The target is a copper chaperone from Erysipelotrichales.

Target sequence: MKLTTYTVEGMTCMHCVHHVTTALKEVPGVSDAKVSLAEKTALVSADETVGFAALKASVEDAGYQLIQK

Starting minibinder sequence: SPEVAVIKRKIRNLERVLNRLERMIREGAPIAETERVVRKARRNVAYRREEIEAAGAKHLMPPLMRARKRLIKLIKEFKKKKILNNN

This is the structural model for those sequences.
């Protein structure tokens, strides 16, 4: 398990937080995602095999952008 | 308005998701993966409609409804292809 913080763009309300959380947790190997509207971040707990590309693709499918810090 | 610009960008992103879905269906991607993308696209449409209504951005509804119509067409094509393949 690794814990990684990402920047999230496109969140304007609390509904957006739920949308991003759902998108991250749908990626196989993700166990948890804590999304902060105020900080524009997502703290993701996932298997070491889960790469940024899979997380980024899922978040983009929901209409947001995931950015590595 | 900044909010309208964000919604516009998200609708353009939805079109990219639909392009990927179309390619997956045409190329015979795994059924389970394709179904995940269908579910994500349906949610994406619902999210954008909610945002448009909340922002009063009525001029964005026509492009969203065109994207929704395209998604419905793609789902029909996907279902037809699943039946013909006898998976």
């Amino acid at each position: 398990m690794k814990l990684t913080t990402y920047t999230v763009e496109g969140m304007t309300c609390m509904h957006c937080v739920h949308h991003v959380t759902t998108a991250l947790k749908e990626v196989p190997g993700v166990s948890d995602a804590k999304v902060s509207l105020a900080e524009k971040t997502a703290l993701v707990s996932a298997d070491e095999t889960v790469g940024f590309a899979a997380l980024k693709a899922s978040v983009e499918d929901a209409g947001y952008q995931l950015i590595q810090k | 308005s900044p909010e309208v610009a964000v919604i516009k960008r998200k609708i353009r992103n939805l079109e990219r998701v639909l392009n990927r879905l179309e390619r997956m269906i045409r190329e015979g991607a795994p059924i389970a993966e394709t179904e995940r993308v269908v579910r994500k696209a349906r949610r994406n449409v619902a999210y954008r409609r909610e945002e448009i209504e909340a922002a009063g951005a009525k001029h964005l509804m026509p492009p969203l409804m065109r994207a929704r119509k395209r998604l419905i067409k793609l789902i029909k094509e996907f279902k037809k292809k699943k039946i013909l393949n006898n998976n």

All structures and binding outcomes here come from computational prediction, and none has been measured.

What happens with K10L, in the binder's first helix, where lysine hydrogen-bonds to the backbone of target G10 and rests against target G63 and Y64?

This candidate ranks worse than the reference, meaning the best design so far, which for now is the starting sequence. The calculation finds no reliable placement for it on the target. Leucine is shorter than lysine and has no side-chain hydrogen-bond donor, which may make it a poor match for these loops.

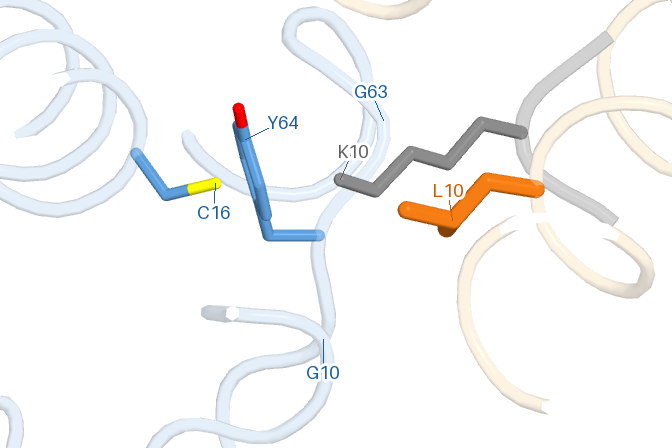
K10L is shown near target G10, G63 and Y64, with the old side chain in gray, the new one in orange and target residues in blue. The close-ups each come from a single predicted structure, whose polar contacts are dashed; only those that persist from model to model count as bonds in the text.

How does K40N fare, given that this lysine in the second helix lies against target D61 and forms a salt bridge with it?

It ranks far worse, and the position of the bound minibinder becomes uncertain. Asparagine has neither the reach nor the positive charge of lysine, so the likely cost is the pairing with the aspartate.

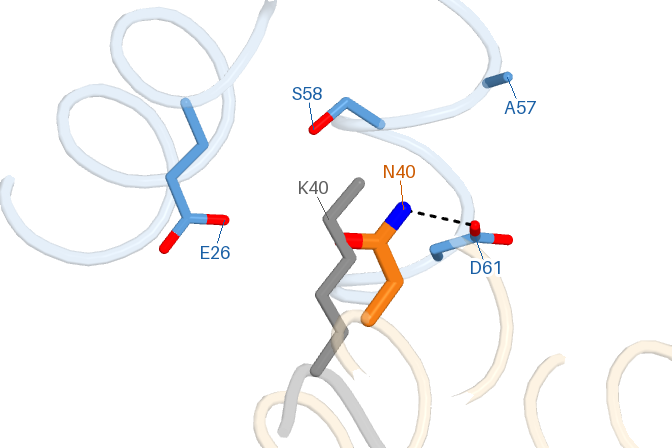
A close-up shows K40N with target E26, S58 and D61.

Binder R43, also in the second helix, makes a salt bridge with target E26. What is the effect of R43H?

The change is predicted to impair binding, and no dependable complex emerges. Histidine is shorter and mostly uncharged at neutral pH, so it probably cannot stand in for arginine opposite a glutamate.

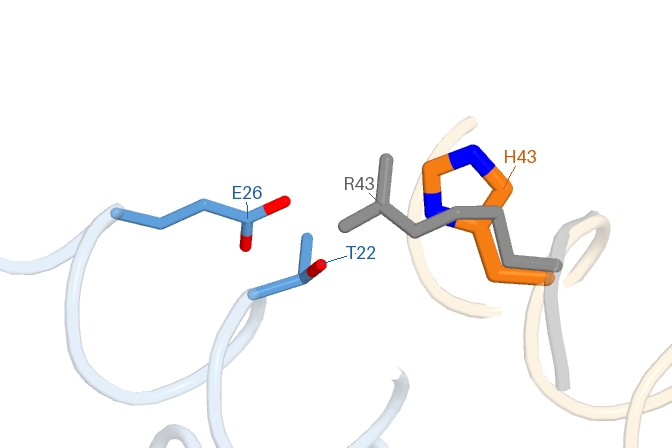
R43H appears beside target T22 and E26.

What about E51Q, at a second-helix glutamate that only grazes target C16 and Y64?

The calculation strongly disfavors it and cannot settle on a binding arrangement. Such light contacts do not explain so large an effect. Glutamine keeps the size of glutamate while giving up its charge, so the carboxylate itself may matter, either to the target or within this highly basic binder.

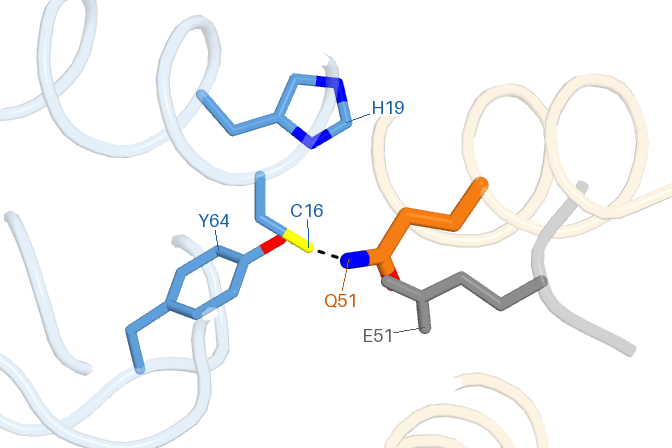
E51Q is drawn with target C16, H19 and Y64.

Y47 in the binder's second helix leans on target H19. What does Y47K do?

This candidate ranks far worse, with no trustworthy placement on the target. A flat aromatic ring can cover a histidine in a way that a flexible, charged chain cannot, and losing that surface is a plausible cause.

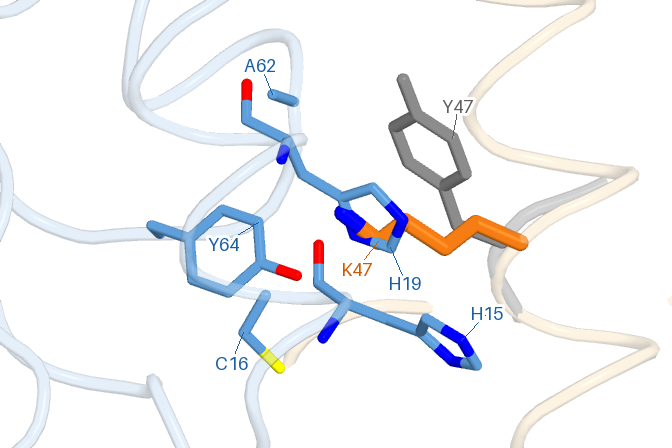
The Y47K variant is laid onto the earlier design's pose, near target H15, H19 and A62.

And R43Y, which puts tyrosine in place of the arginine paired with target E26?

It is disfavored, again without a well-defined complex. Tyrosine can donate a hydrogen bond but carries no positive charge, so, like histidine, it presumably fails to make up for the salt bridge.

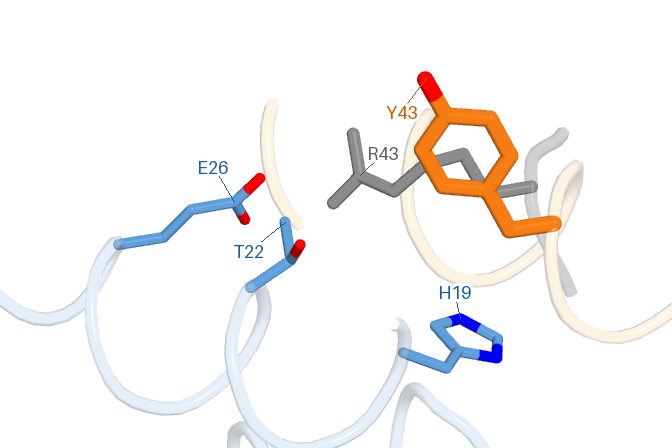
R43Y is shown among target H19, T22 and E26.

V37 sits in the binder's second helix and has no consistent contact with the target. What follows from V37L?

The change is predicted to improve binding, and this candidate becomes the reference. The leucine just brushes target D61, which hardly accounts for the gain. Leucine suits helices better than valine does, so it may steady the segment that presents binder K40 and R43. V37L is carried forward.

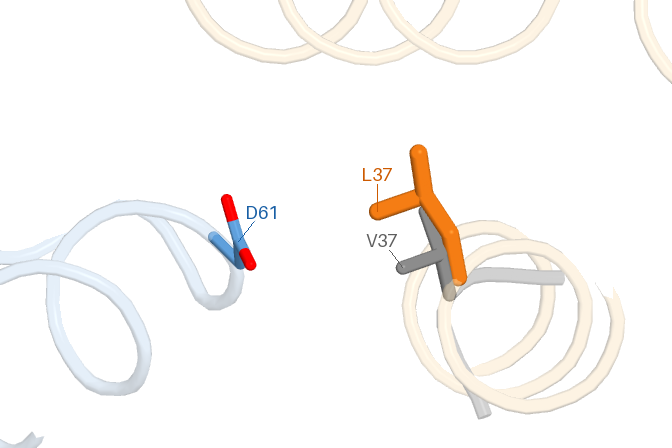
V37L is pictured with target D61.

With L37 in place, how does R43F compare, exchanging the partner of target E26 for phenylalanine?

It ranks far worse than the reference, and the model cannot place it with confidence. Phenylalanine offers a glutamate neither charge nor a hydrogen-bond donor. Taken with histidine and tyrosine, it suggests that a ring is no substitute for a long, positive side chain here.

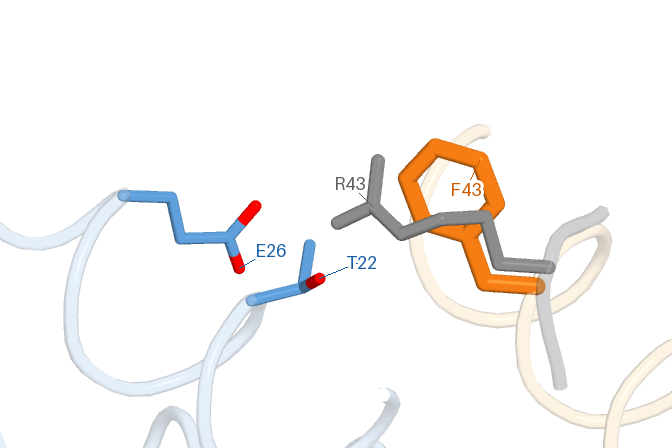
R43F is seen next to target T22 and E26.

What comes of K40I, at the lysine that both packs and pairs with target D61?

The calculation disfavors it heavily. The binder adopts a different pose, in which I40 lies against target G63 and Y64. Since neutral polar and hydrophobic replacements both fare badly, the lysine's salt bridge probably helps hold the binder in its original position.

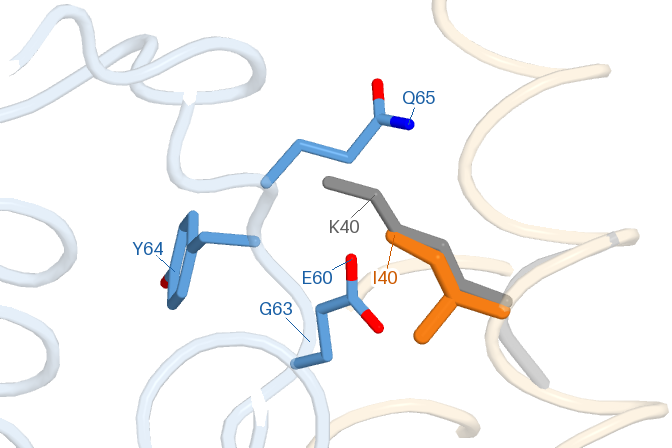
For K40I, the old binder is laid onto the new pose, with target E60, G63 and Y64 drawn.

Binder K10 reaches the backbone of target G10 while lying along target G63 and Y64. What is the result of K10W?

Predicted binding is greatly impaired, and no convincing pose is found. Tryptophan's broad, rigid rings are probably unable to follow the path that the slender lysine takes between these loops.

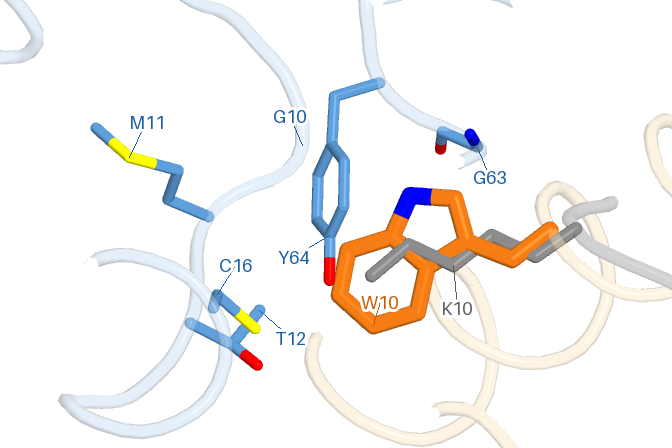
K10W is displayed with target G10, T12, G63 and Y64.

How does K10L behave on the reference carrying L37, where the lysine still meets target G10, G63 and Y64?

It ranks far worse. This time there is a pose to inspect: L10 touches target Y64 but loses the hydrogen bond to G10 and the contact with G63. Binder N13 now packs against target G63 and hydrogen-bonds to its backbone, evidently without compensating. Hydrophobic contact alone seems insufficient at position 10.

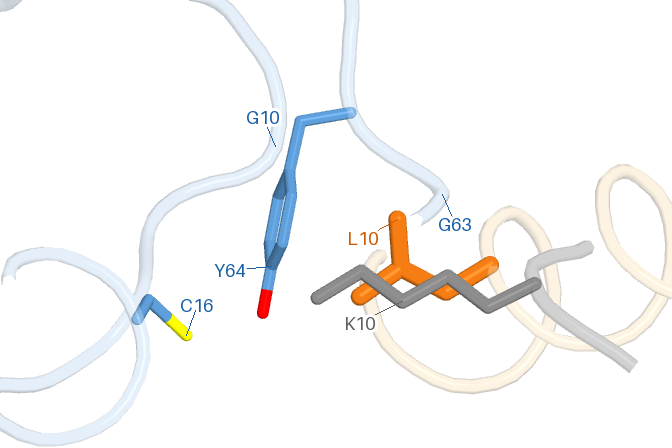
K10L is shown alongside target G10, G63 and Y64.

What does the calculation make of K10R, a different basic residue at the position touching target G10, G63 and Y64?

It is strongly disfavored. Arginine keeps the lysine's contacts and adds a hydrogen bond to the backbone of target G63, while binder V17 comes to rest on target D61. However, binder E51 loses a hydrogen bond that it makes to target Y64 in the reference. The larger head group may disturb the fit around that tyrosine, a reminder that extra local contacts need not improve the interface as a whole.

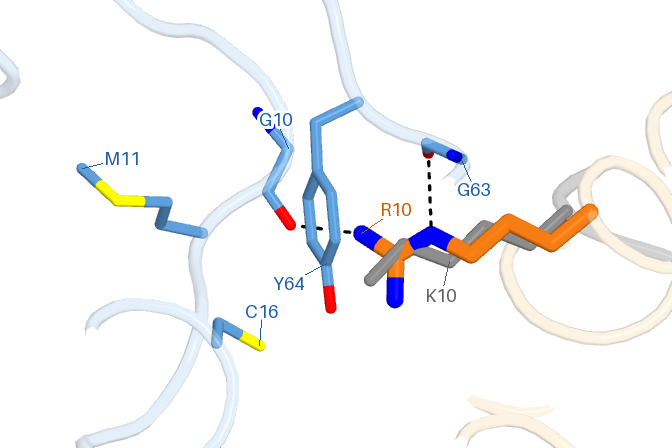
The view covers K10R and target G10, M11, G63 and Y64.

In the binder's first helix, R20 forms a salt bridge with target D61. Where does R20K land?

The candidate ranks worse. The lysine makes only glancing contact with D61, and the salt bridge is gone. The charge is the same, so arginine's greater reach and broader hydrogen-bonding end are the likely difference.

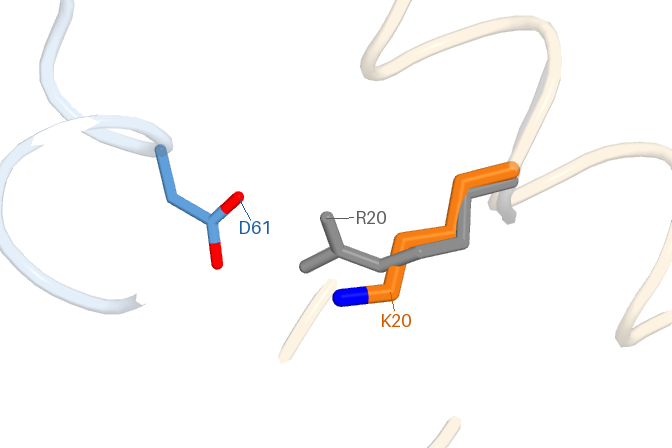
R20K is drawn with target D61.

What happens when K10S places a small polar residue where lysine contacts target G10, G63 and Y64?

The change is predicted to impair binding severely and leaves the pose unresolved. Serine can donate a hydrogen bond, but it is probably too short to reach the G10 backbone or cover the neighboring loop.

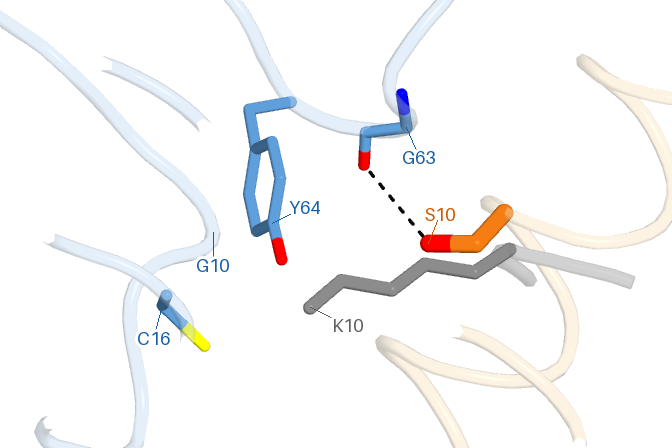
K10S appears with target G10, G63 and Y64.

How does Y47H turn out, at the tyrosine resting on target H19?

It ranks worse than the reference, although H47 still lies against target H19. Keeping a ring preserves that contact, but the smaller ring may cover less of the target's surface. Along with the lysine result, this points to a preference for a large aromatic side chain.

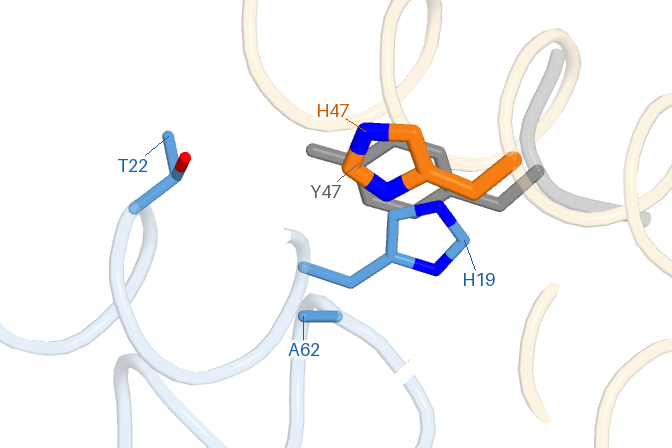
Y47H is pictured near target H19, T22 and A62.

Binder E50, in the second helix, hydrogen-bonds to target H19. What is the effect of E50I?

The calculation strongly favors it, and it becomes the reference, retaining L37. The isoleucine gives up that hydrogen bond and packs against target H15. Elsewhere, binder N44 gains a hydrogen bond to target H19 and a contact with target A62, and binder N13 gains a hydrogen bond to the backbone of target D61. A nonpolar side chain may suit the face of H15 while freeing H19 for another partner, letting the helices seat more closely.

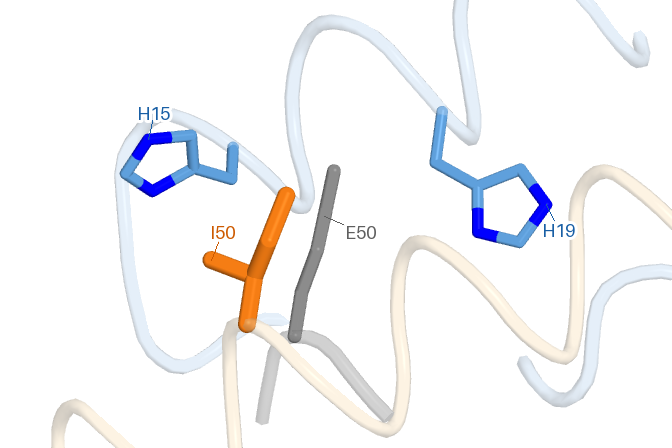
E50I is shown with target H15 and H19.

What does K10Q do on this reference, where lysine bonds to the backbone of target G10 and lies against target G63 and Y64?

It ranks far worse. Glutamine packs on target G63 and hydrogen-bonds to its backbone, but no longer engages G10 or Y64. A new contact between binder V6 and target T12 does not offset this. Across the replacements at this position, the best explanation seems to be lysine's combination of length, slim shape and charged tip.

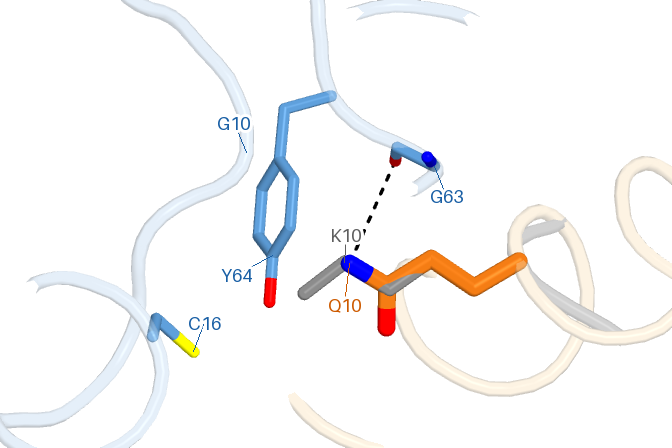
K10Q is seen with target G10, G63 and Y64.

The best design overall carries V37L and E50I. It ranks far better than the starting sequence, and its interface is predicted with confidence.

Final minibinder sequence: SPEVAVIKRKIRNLERVLNRLERMIREGAPIAETERLVRKARRNVAYRRIEIEAAGAKHLMPPLMRARKRLIKLIKEFKKKKILNNN

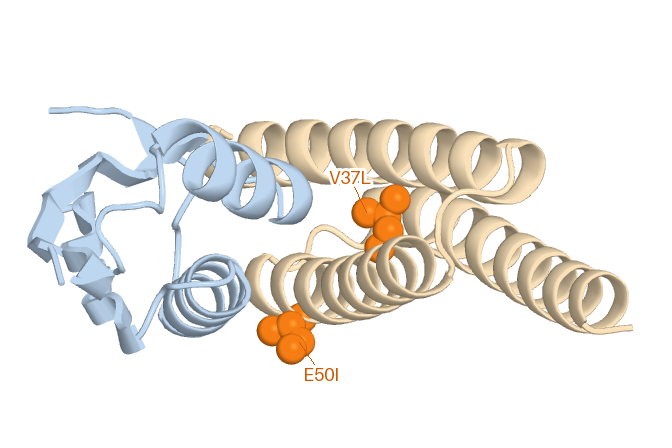
The whole final complex is shown with the target in pale blue, the binder in pale orange and the side chains that differ from the start as orange spheres.

What, then, does this target want from a binder?

At its acidic residues, the predictions favor long, positive side chains: binder R20 and K40 against target D61, and binder R43 against target E26. Binder N13 and V17 add contacts around target E60 and D61. At the loops bearing target G10, G63 and Y64, lysine at binder position 10 is preferred over every alternative tried.

Around the target's histidines, the favored arrangement mixes packing with hydrogen bonds. Binder Y47 covers target H15 and H19 and bonds to H18, while the nonpolar I50 rests on H15. Binder N44 and R48 both hydrogen-bond to target H19, though neither was varied. Binder R48 and E51 bond to target Y64, and leucine is favored over valine at binder position 37, on the edge of the interface.

The predictions argue against neutralizing K40, R43 or E51, replacing the ring of Y47 with a smaller ring or a charged chain, and keeping glutamate at position 50. They also warn against treating lysine and arginine as interchangeable, since position 10 favors lysine and position 20 favors arginine.